# Designing a minibinder against SdpR

The target is the bacterial transcriptional repressor SdpR.

Target sequence: MNEVFKALSDPTRRRILQLLGRGELTAGELSTHFDMSKPSMSHHFSVLKEADLVSSRREGQQIYYALNTTVLQDVMSRIWDLFGGPSEKGGGT

Starting binder: SRRIRELIRALRELRAPVRRGVQRRFAKIERIQRRLAAAPPGSREAKRLRNALIDAYYDTTDHAVAADEQIEALERELREELAQ

Predicted complex (target, then binder):
Amino acid sequence: MNEVFKALSDPTRRRILQLLGRGELTAGELSTHFDMSKPSMSHHFSVLKEADLVSSRREGQQIYYALNTTVLQDVMSRIWDLFGGPSEKGGGT
Amino acid sequence: SRRIRELIRALRELRAPVRRGVQRRFAKIERIQRRLAAAPPGSREAKRLRNALIDAYYDTTDHAVAADEQIEALERELREELAQ
């Protein structure tokens, strides 16, 4: 839980996740949206991947990243459990 | 002791507005999810709603992170008082 909060606390990583909301993108495609060095971008991808907020696959010489929406929903559920209300839940998630 | 009671009260008073803020944000998320479910798959509206949903997730996370930092500070202080 703390690892996911740390991953989501950075504006650059949140922007990466926003871009991935539209579909899978390569590391190169994501990098065009930021004015950063390759090592800096690689660090951000690594943090997101370690938090399981994105998945990656290699196809040829390209690395593709995809948003892990199940993990994002789990993060929201945990925020609700910590802060959102009592044990009495009404309706859906 | 008096300080322990003050910290417990401060935690309670901090948690209430945090909870209301989370509840408002989840209500917004639920509205976006319902609209997304009704939107044609692959449409421009569905794309817009997915972006709005991710933005709402980030706003909720920012709120929770800020709240967690404040609550942990008070809880740490309470633990120190209880250890004396």
């Amino acid at each position: 839980m703390n690892e996911v909060f740390k991953a989501l606390s950075d504006p650059t990583r949140r922007r990466i996740l926003q871009l991935l909301g539209r579909g899978e993108l390569t590391a190169g495609e994501l990098s065009t949206h930021f004015d950063m060095s390759k090592p800096s971008m690689s660090h951000h991808f690594s943090v997101l991947k370690e938090a399981d907020l994105v998945s990656s696959r290699r196809e040829g010489q390209q690395i593709y990243y995809a948003l892990n929406t199940t993990v994002l929903q789990d993060v929201m559920s945990r925020i609700w459990d910590l802060f959102g209300g009592p044990s009495e839940k009404g309706g859906g998630t | 002791s008096r300080r322990i009671r003050e910290l417990i009260r401060a935690l309670r008073e901090l948690r209430a507005p945090v909870r209301r803020g989370v509840q408002r944000r989840f209500a917004k998320i639920e509205r976006i999810q319902r609209r997304l479910a009704a939107a044609p798959p692959g449409s421009r509206e569905a794309k817009r709603l997915r972006n709005a949903l991710i933005d709402a997730y980030y706003d909720t996370t920012d709120h929770a992170v800020a709240a967690d930092e404040q609550i942990e500070a008070l809880e740490r202080e309470l633990r120190e008082e209880l250890a004396q």

All structures and effects on binding described here are a prediction model's presumably reasonable guesses, not measurements.

## Round 1

What do the replacements R19T and E30Q, both in the binder's first helix, do?

Result: The modelled interaction is about the same, and the parent, the best design so far, stays. Binder Arg19 lies against target Phe83, Gly84 and Gly85. Threonine reaches only Phe83 but hydrogen-bonds to its backbone, which may offset the shorter reach. Binder position 30 makes no steady contact either way.

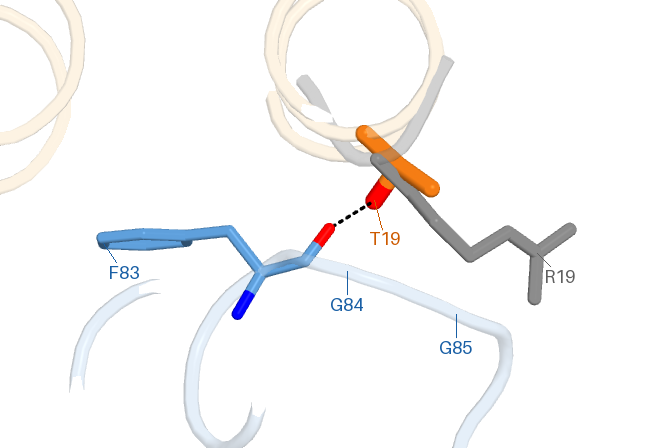
R19T beside target Phe83, Gly84 and Gly85, with the old side chain gray, the new one orange and target residues blue. The close-ups each come from a single predicted structure, whose polar contacts are dashed; only those that persist from model to model count as bonds in the text.

## Round 2

What follows from F26L in the first helix and Y57G in the second?

Result: The modelled interaction gets far weaker, and the parent is kept. Binder Phe26 originally covers target Met76 and Trp80, while binder Tyr57 meets target Leu72 and Met76. The variant cannot be placed reliably. Lost packing and glycine's tendency to loosen helices are both plausible causes.

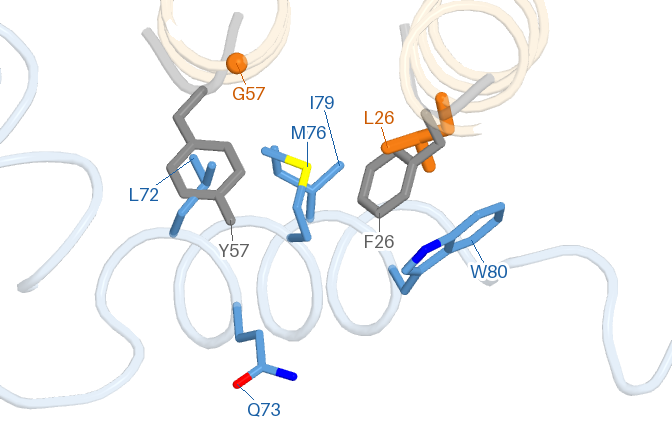
F26L and Y57G near target Leu72, Met76 and Trp80.

## Round 3

Does V22L, which adds one carbon in the first helix, matter?

Result: Predicted binding weakens, so valine stays. Binder Val22 touches target Ile79, Phe83 and Gly84. Leucine keeps only the first two, and binder Thr60 loses target Ile79. Although binder Asp68 gains contact with target Phe83, the longer side chain seems to disturb the fit.

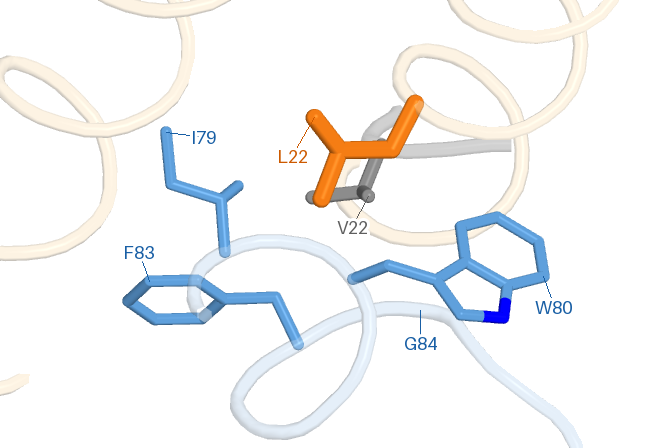
V22L among target Ile79, Trp80, Phe83 and Gly84.

## Round 4

How does the design fare with T60I and D68V in the second helix?

Result: The computed interaction is much weaker, and both replacements are dropped. In the parent, Thr60 rests on target Met76 and Ile79, and Asp68 grazes target Phe83. Nonpolar replacements look reasonable beside such residues, but no dependable complex emerges, so contacts cannot explain the loss.

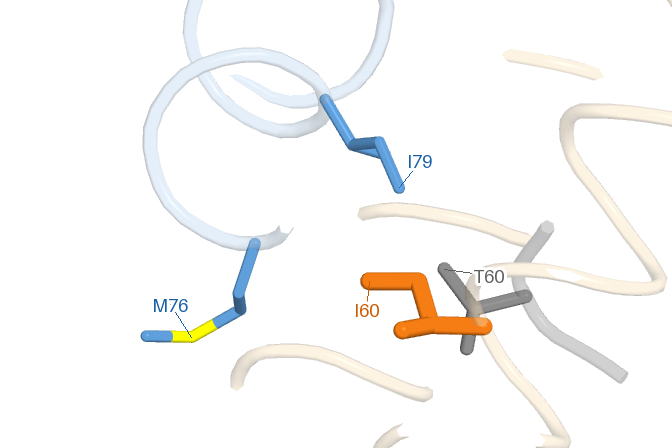
T60I beside target Met76 and Ile79.

## Round 5

What happens when T60W and T61F put neighbouring rings on the second helix?

Result: Modelled binding falls sharply, and the parent stands. Its Thr60 contacts target Met76 and Ile79, and its Thr61 contacts target Leu8. Two large rings may crowd this surface, but the variant's placement is too uncertain to confirm that or to blame either one.

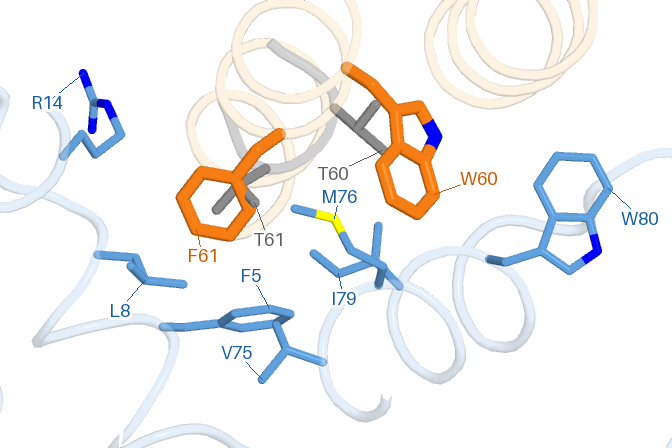
T60W and T61F near target Phe5, Leu8, Met76 and Ile79.

## Round 6

What is the effect of V18W in the first helix with Y57F in the second?

Result: The pair greatly weakens the modelled interaction and is discarded. The parent's Val18 sits against target Phe83, and its Tyr57 against target Leu72 and Met76. Tryptophan adds considerable bulk, whereas phenylalanine removes only a hydroxyl, but their effects are not separated and the new complex is unreliable.

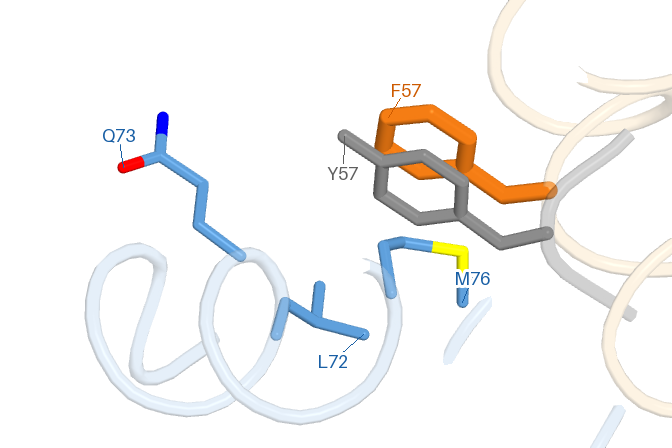
Y57F beside target Leu72, Gln73 and Met76.

## Round 7

Do E30L in the first helix and N51H in the second change anything?

Result: Predicted binding is essentially unchanged, and the parent remains. Binder position 30 still has no steady partner. Binder Asn51 only brushes target Gln18 and Arg22, and histidine brushes Gln18 alone, so there is probably little to gain or lose.

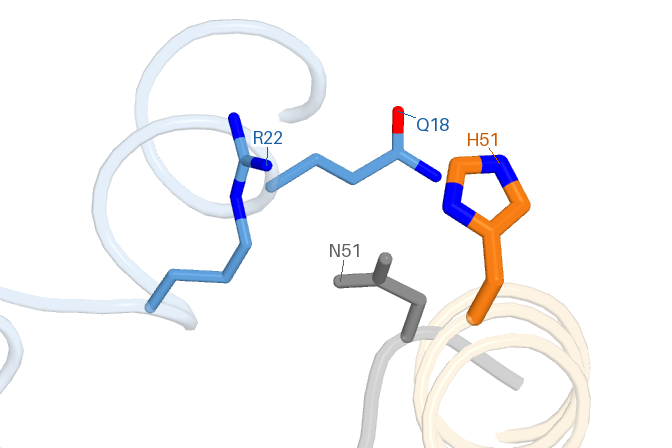
N51H near target Gln18 and Arg22.

## Round 8

What comes of T61L and D62T, side by side in the second helix?

Result: The modelled interaction gets far stronger, making this the new parent. Where binder Thr61 touches target Leu8, leucine reaches target Met1, Val4, Phe5 and Ile79. Binder position 62 trades a salt bridge with target Arg14 for packing against target Phe5. Binder Arg50 also meets target Gly21 and Arg22, despite the two arginines' like charges. Burying more nonpolar surface plausibly outweighs the lost salt bridge, though the credit belongs to the pair.

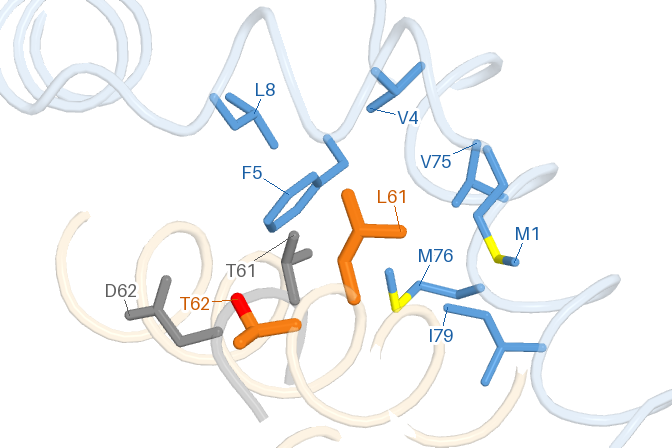
T61L and D62T with target Met1, Val4, Phe5, Leu8 and Ile79.

## Round 9

How does the second helix take T60F on its own?

Result: Computed binding holds about level, so threonine is retained. Phenylalanine contacts the same target residues, Met76 and Ile79. Elsewhere, gains and losses may cancel: binder Val22 picks up target Trp80, for example, while binder Ala64 loses target Phe83. A ring evidently fits here in this parent.

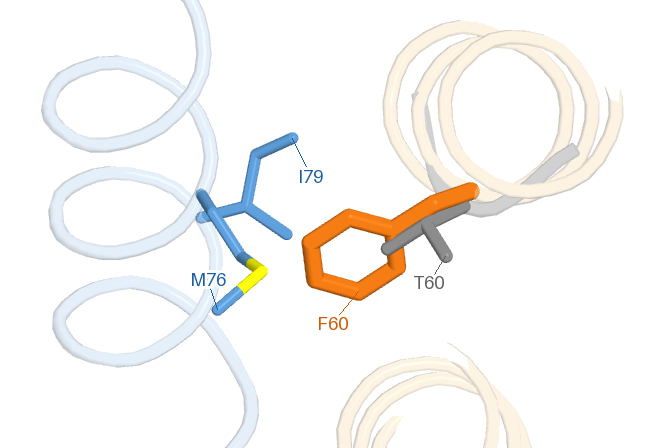
T60F beside target Met76 and Ile79.

## Round 10

What if F26W and A64L enlarge one side chain on each helix?

Result: A far weaker interaction is predicted, and neither replacement is kept. The parent's Phe26 already lies against target Met76 and Trp80, and its Ala64 against target Phe83. The added bulk may keep the helices from settling onto the target, though there is no trustworthy arrangement to inspect.

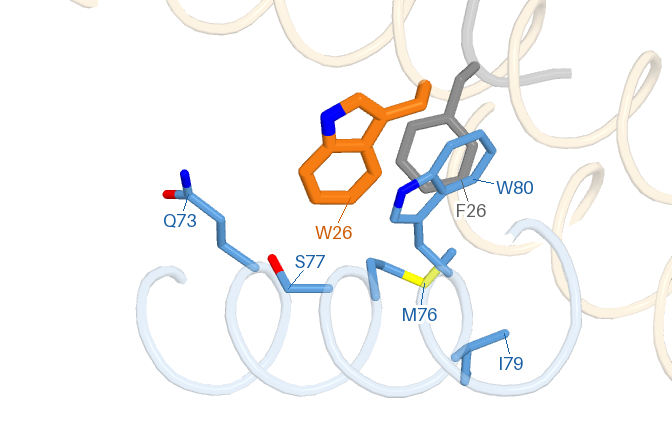
F26W near target Met76, Ile79 and Trp80.

## Round 11

What happens with E30A in the first helix and the reversal L61T in the second?

Result: The modelled interaction gets weaker, so the parent stays. Binder Leu61 spans target Met1, Val4, Phe5 and Ile79, whereas threonine retains only Phe5. Because binder position 30 has no steady contact before or after, the loss of leucine's nonpolar reach is the likelier cause.

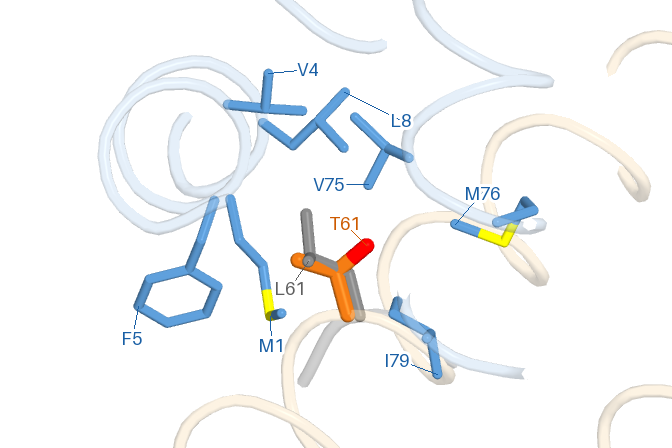
L61T with target Met1, Val4, Phe5 and Ile79.

## Round 12

How do I54R and T60M, both in the second helix, affect the design?

Result: Predicted binding drops steeply, and the pair is rejected. Binder Ile54 packs against target Leu17 and Gln18, while arginine meets target Gly21 instead. Binder Met60 keeps target Met76 and Ile79. The binder shifts, and its Arg50 leaves target Gly21 and Arg22. Extra positive charge near target Arg22 may be unfavorable, but neither replacement is tested alone.

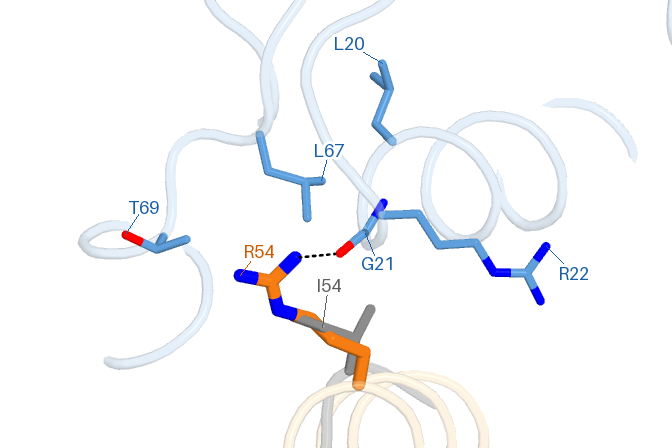
I54R near target Leu20, Gly21 and Arg22, with the old binder laid onto the new pose.

## Round 13

What does Y58D, exchanging a ring for an acid in the second helix, do?

Result: It weakens the modelled interaction and is not carried forward. Binder Tyr58 contacts target Phe5, Leu8, Ser9 and Arg14. Aspartate forms a salt bridge with Arg14 but gives up the rest, and binder Arg50 loses target Gly21 and Arg22. The charge pair apparently cannot make up for the ring's broad packing.

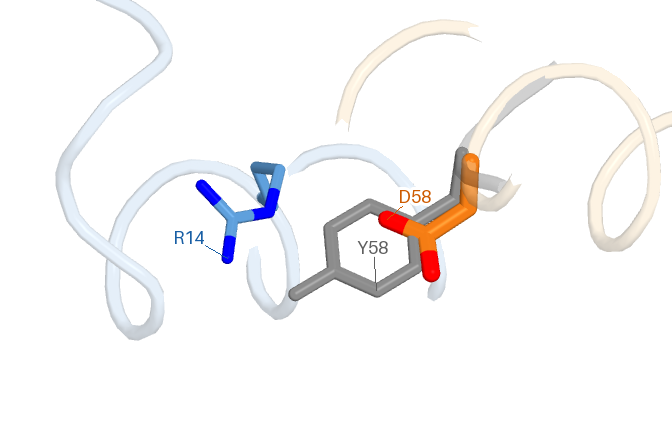
Y58D beside target Arg14, with the old binder overlaid on the new pose.

## Round 14

What is the outcome of F26L in the first helix with V65W in the second?

Result: The computed interaction becomes weaker, leaving the parent in place. Binder Leu26 still touches target Met76 and Trp80, and binder Trp65 keeps target Phe5 while adding Asn2. Binder Leu61, however, exchanges target Met1, Phe5 and Ile79 for Leu8, Val75 and Met76. This repacking may fit less well, but the contacts single out no cause.

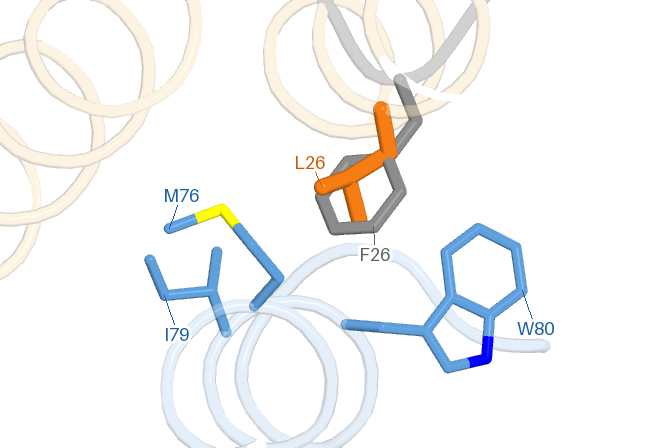
F26L beside target Met76, Ile79 and Trp80.

## Round 15

Where do Y57K and D68H, both in the second helix, lead?

Result: The modelled interaction gets stronger, and this design becomes the parent. Binder Lys57 keeps target Met76, presumably through its hydrocarbon stem, but loses target Leu72. Binder position 68 moves from target Phe83 to Phe5. The binder shifts, its Asn51 hydrogen-bonds to target Arg22, and its Arg50 no longer sits close to that like charge. The gain may reflect this whole rearrangement and cannot be assigned to either replacement.

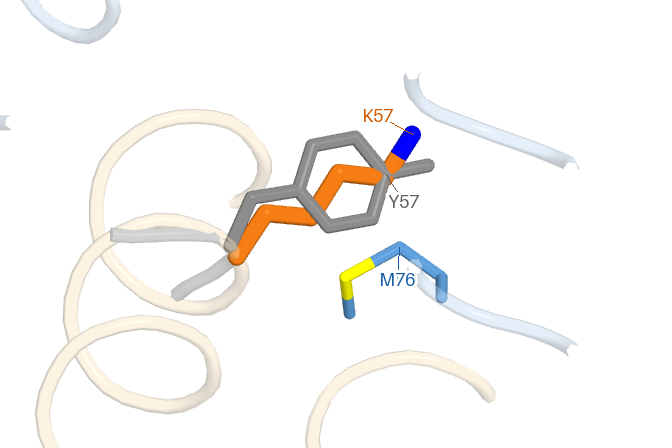
Y57K beside target Met76, with the old binder superimposed on the new pose.

## Round 16

What do R19I in the first helix and I54D in the second bring?

Result: Modelled binding is much weaker, so both are dropped. Binder Arg19 reaches target Phe83 and Gly84, but isoleucine reaches only Phe83. Binder Ile54 lies against target Gln18, Gly21 and Arg22, whereas aspartate merely skims the last two. Binder Thr62 also loses its hydrogen bond to target Arg14. Reduced packing at both sites probably contributes.

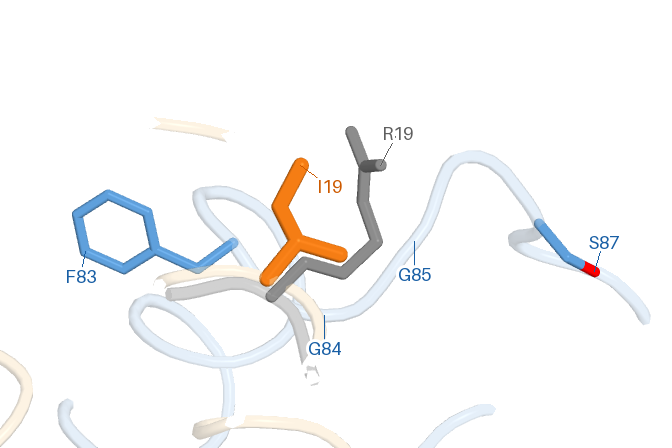
R19I near target Phe83, Gly84 and Gly85.

## Round 17

How does the design respond to Y58H in the second helix?

Result: The predicted interaction strengthens, and the replacement is kept. Like the parent's tyrosine, histidine lies against target Arg14 and Gln18. Binder Leu61 gains target Leu8 and binder Val65 gains target Ser9, while binder Asn51 loses packing against target Arg22 but keeps its hydrogen bond. A smaller ring may let the helix settle closer.

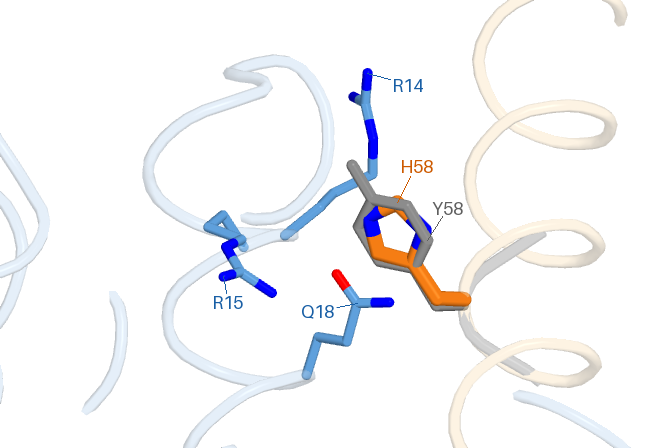
Y58H beside target Arg14, Arg15 and Gln18.

## What SdpR wants from a binder

The best design carries Y57K, Y58H, T61L, D62T and D68H. Its modelled interaction is far stronger than the starting binder's, and its interface is predicted with confidence.

Final binder: SRRIRELIRALRELRAPVRRGVQRRFAKIERIQRRLAAAPPGSREAKRLRNALIDAKHDTLTHAVAAHEQIEALERELREELAQ

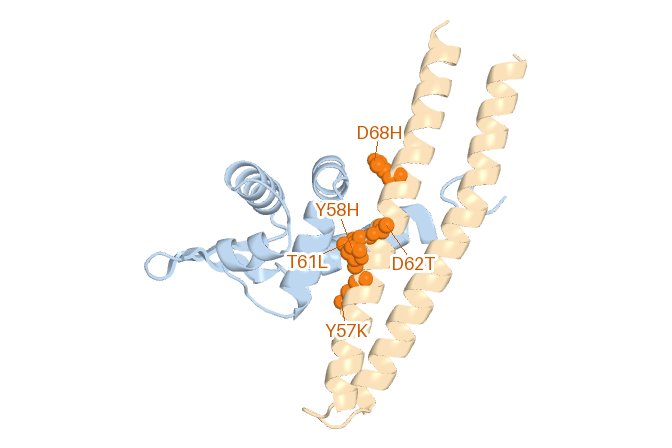
The final complex, with the target pale blue, the binder pale orange and side chains that differ from the start as orange spheres.

The predictions favor a largely nonpolar face across two helices. On the first, binder Val18 and Val22 cover target Phe83, and binder Phe26 covers target Met76 and Trp80. On the second, they favor leucine at 61 against target Leu8, Leu72 and Met76, isoleucine at 54 against target Gln18, Gly21 and Arg22, and a compact ring at 58 against target Arg14 and Gln18. Binder Lys57 and His68 are favored as a pair. Around this core, binder Gln23, Asn51, Asp55 and Thr62 hydrogen-bond to the target's Gly84 backbone, Arg22, Gln18 and Arg14, respectively.

The predictions disfavor leucine at binder position 22 and aspartate at 58, even with its salt bridge. Charge at 54, glycine at 57, replacing Phe26 and added bulk at 18, 64 or 65 also look best avoided, although that evidence comes only from paired replacements.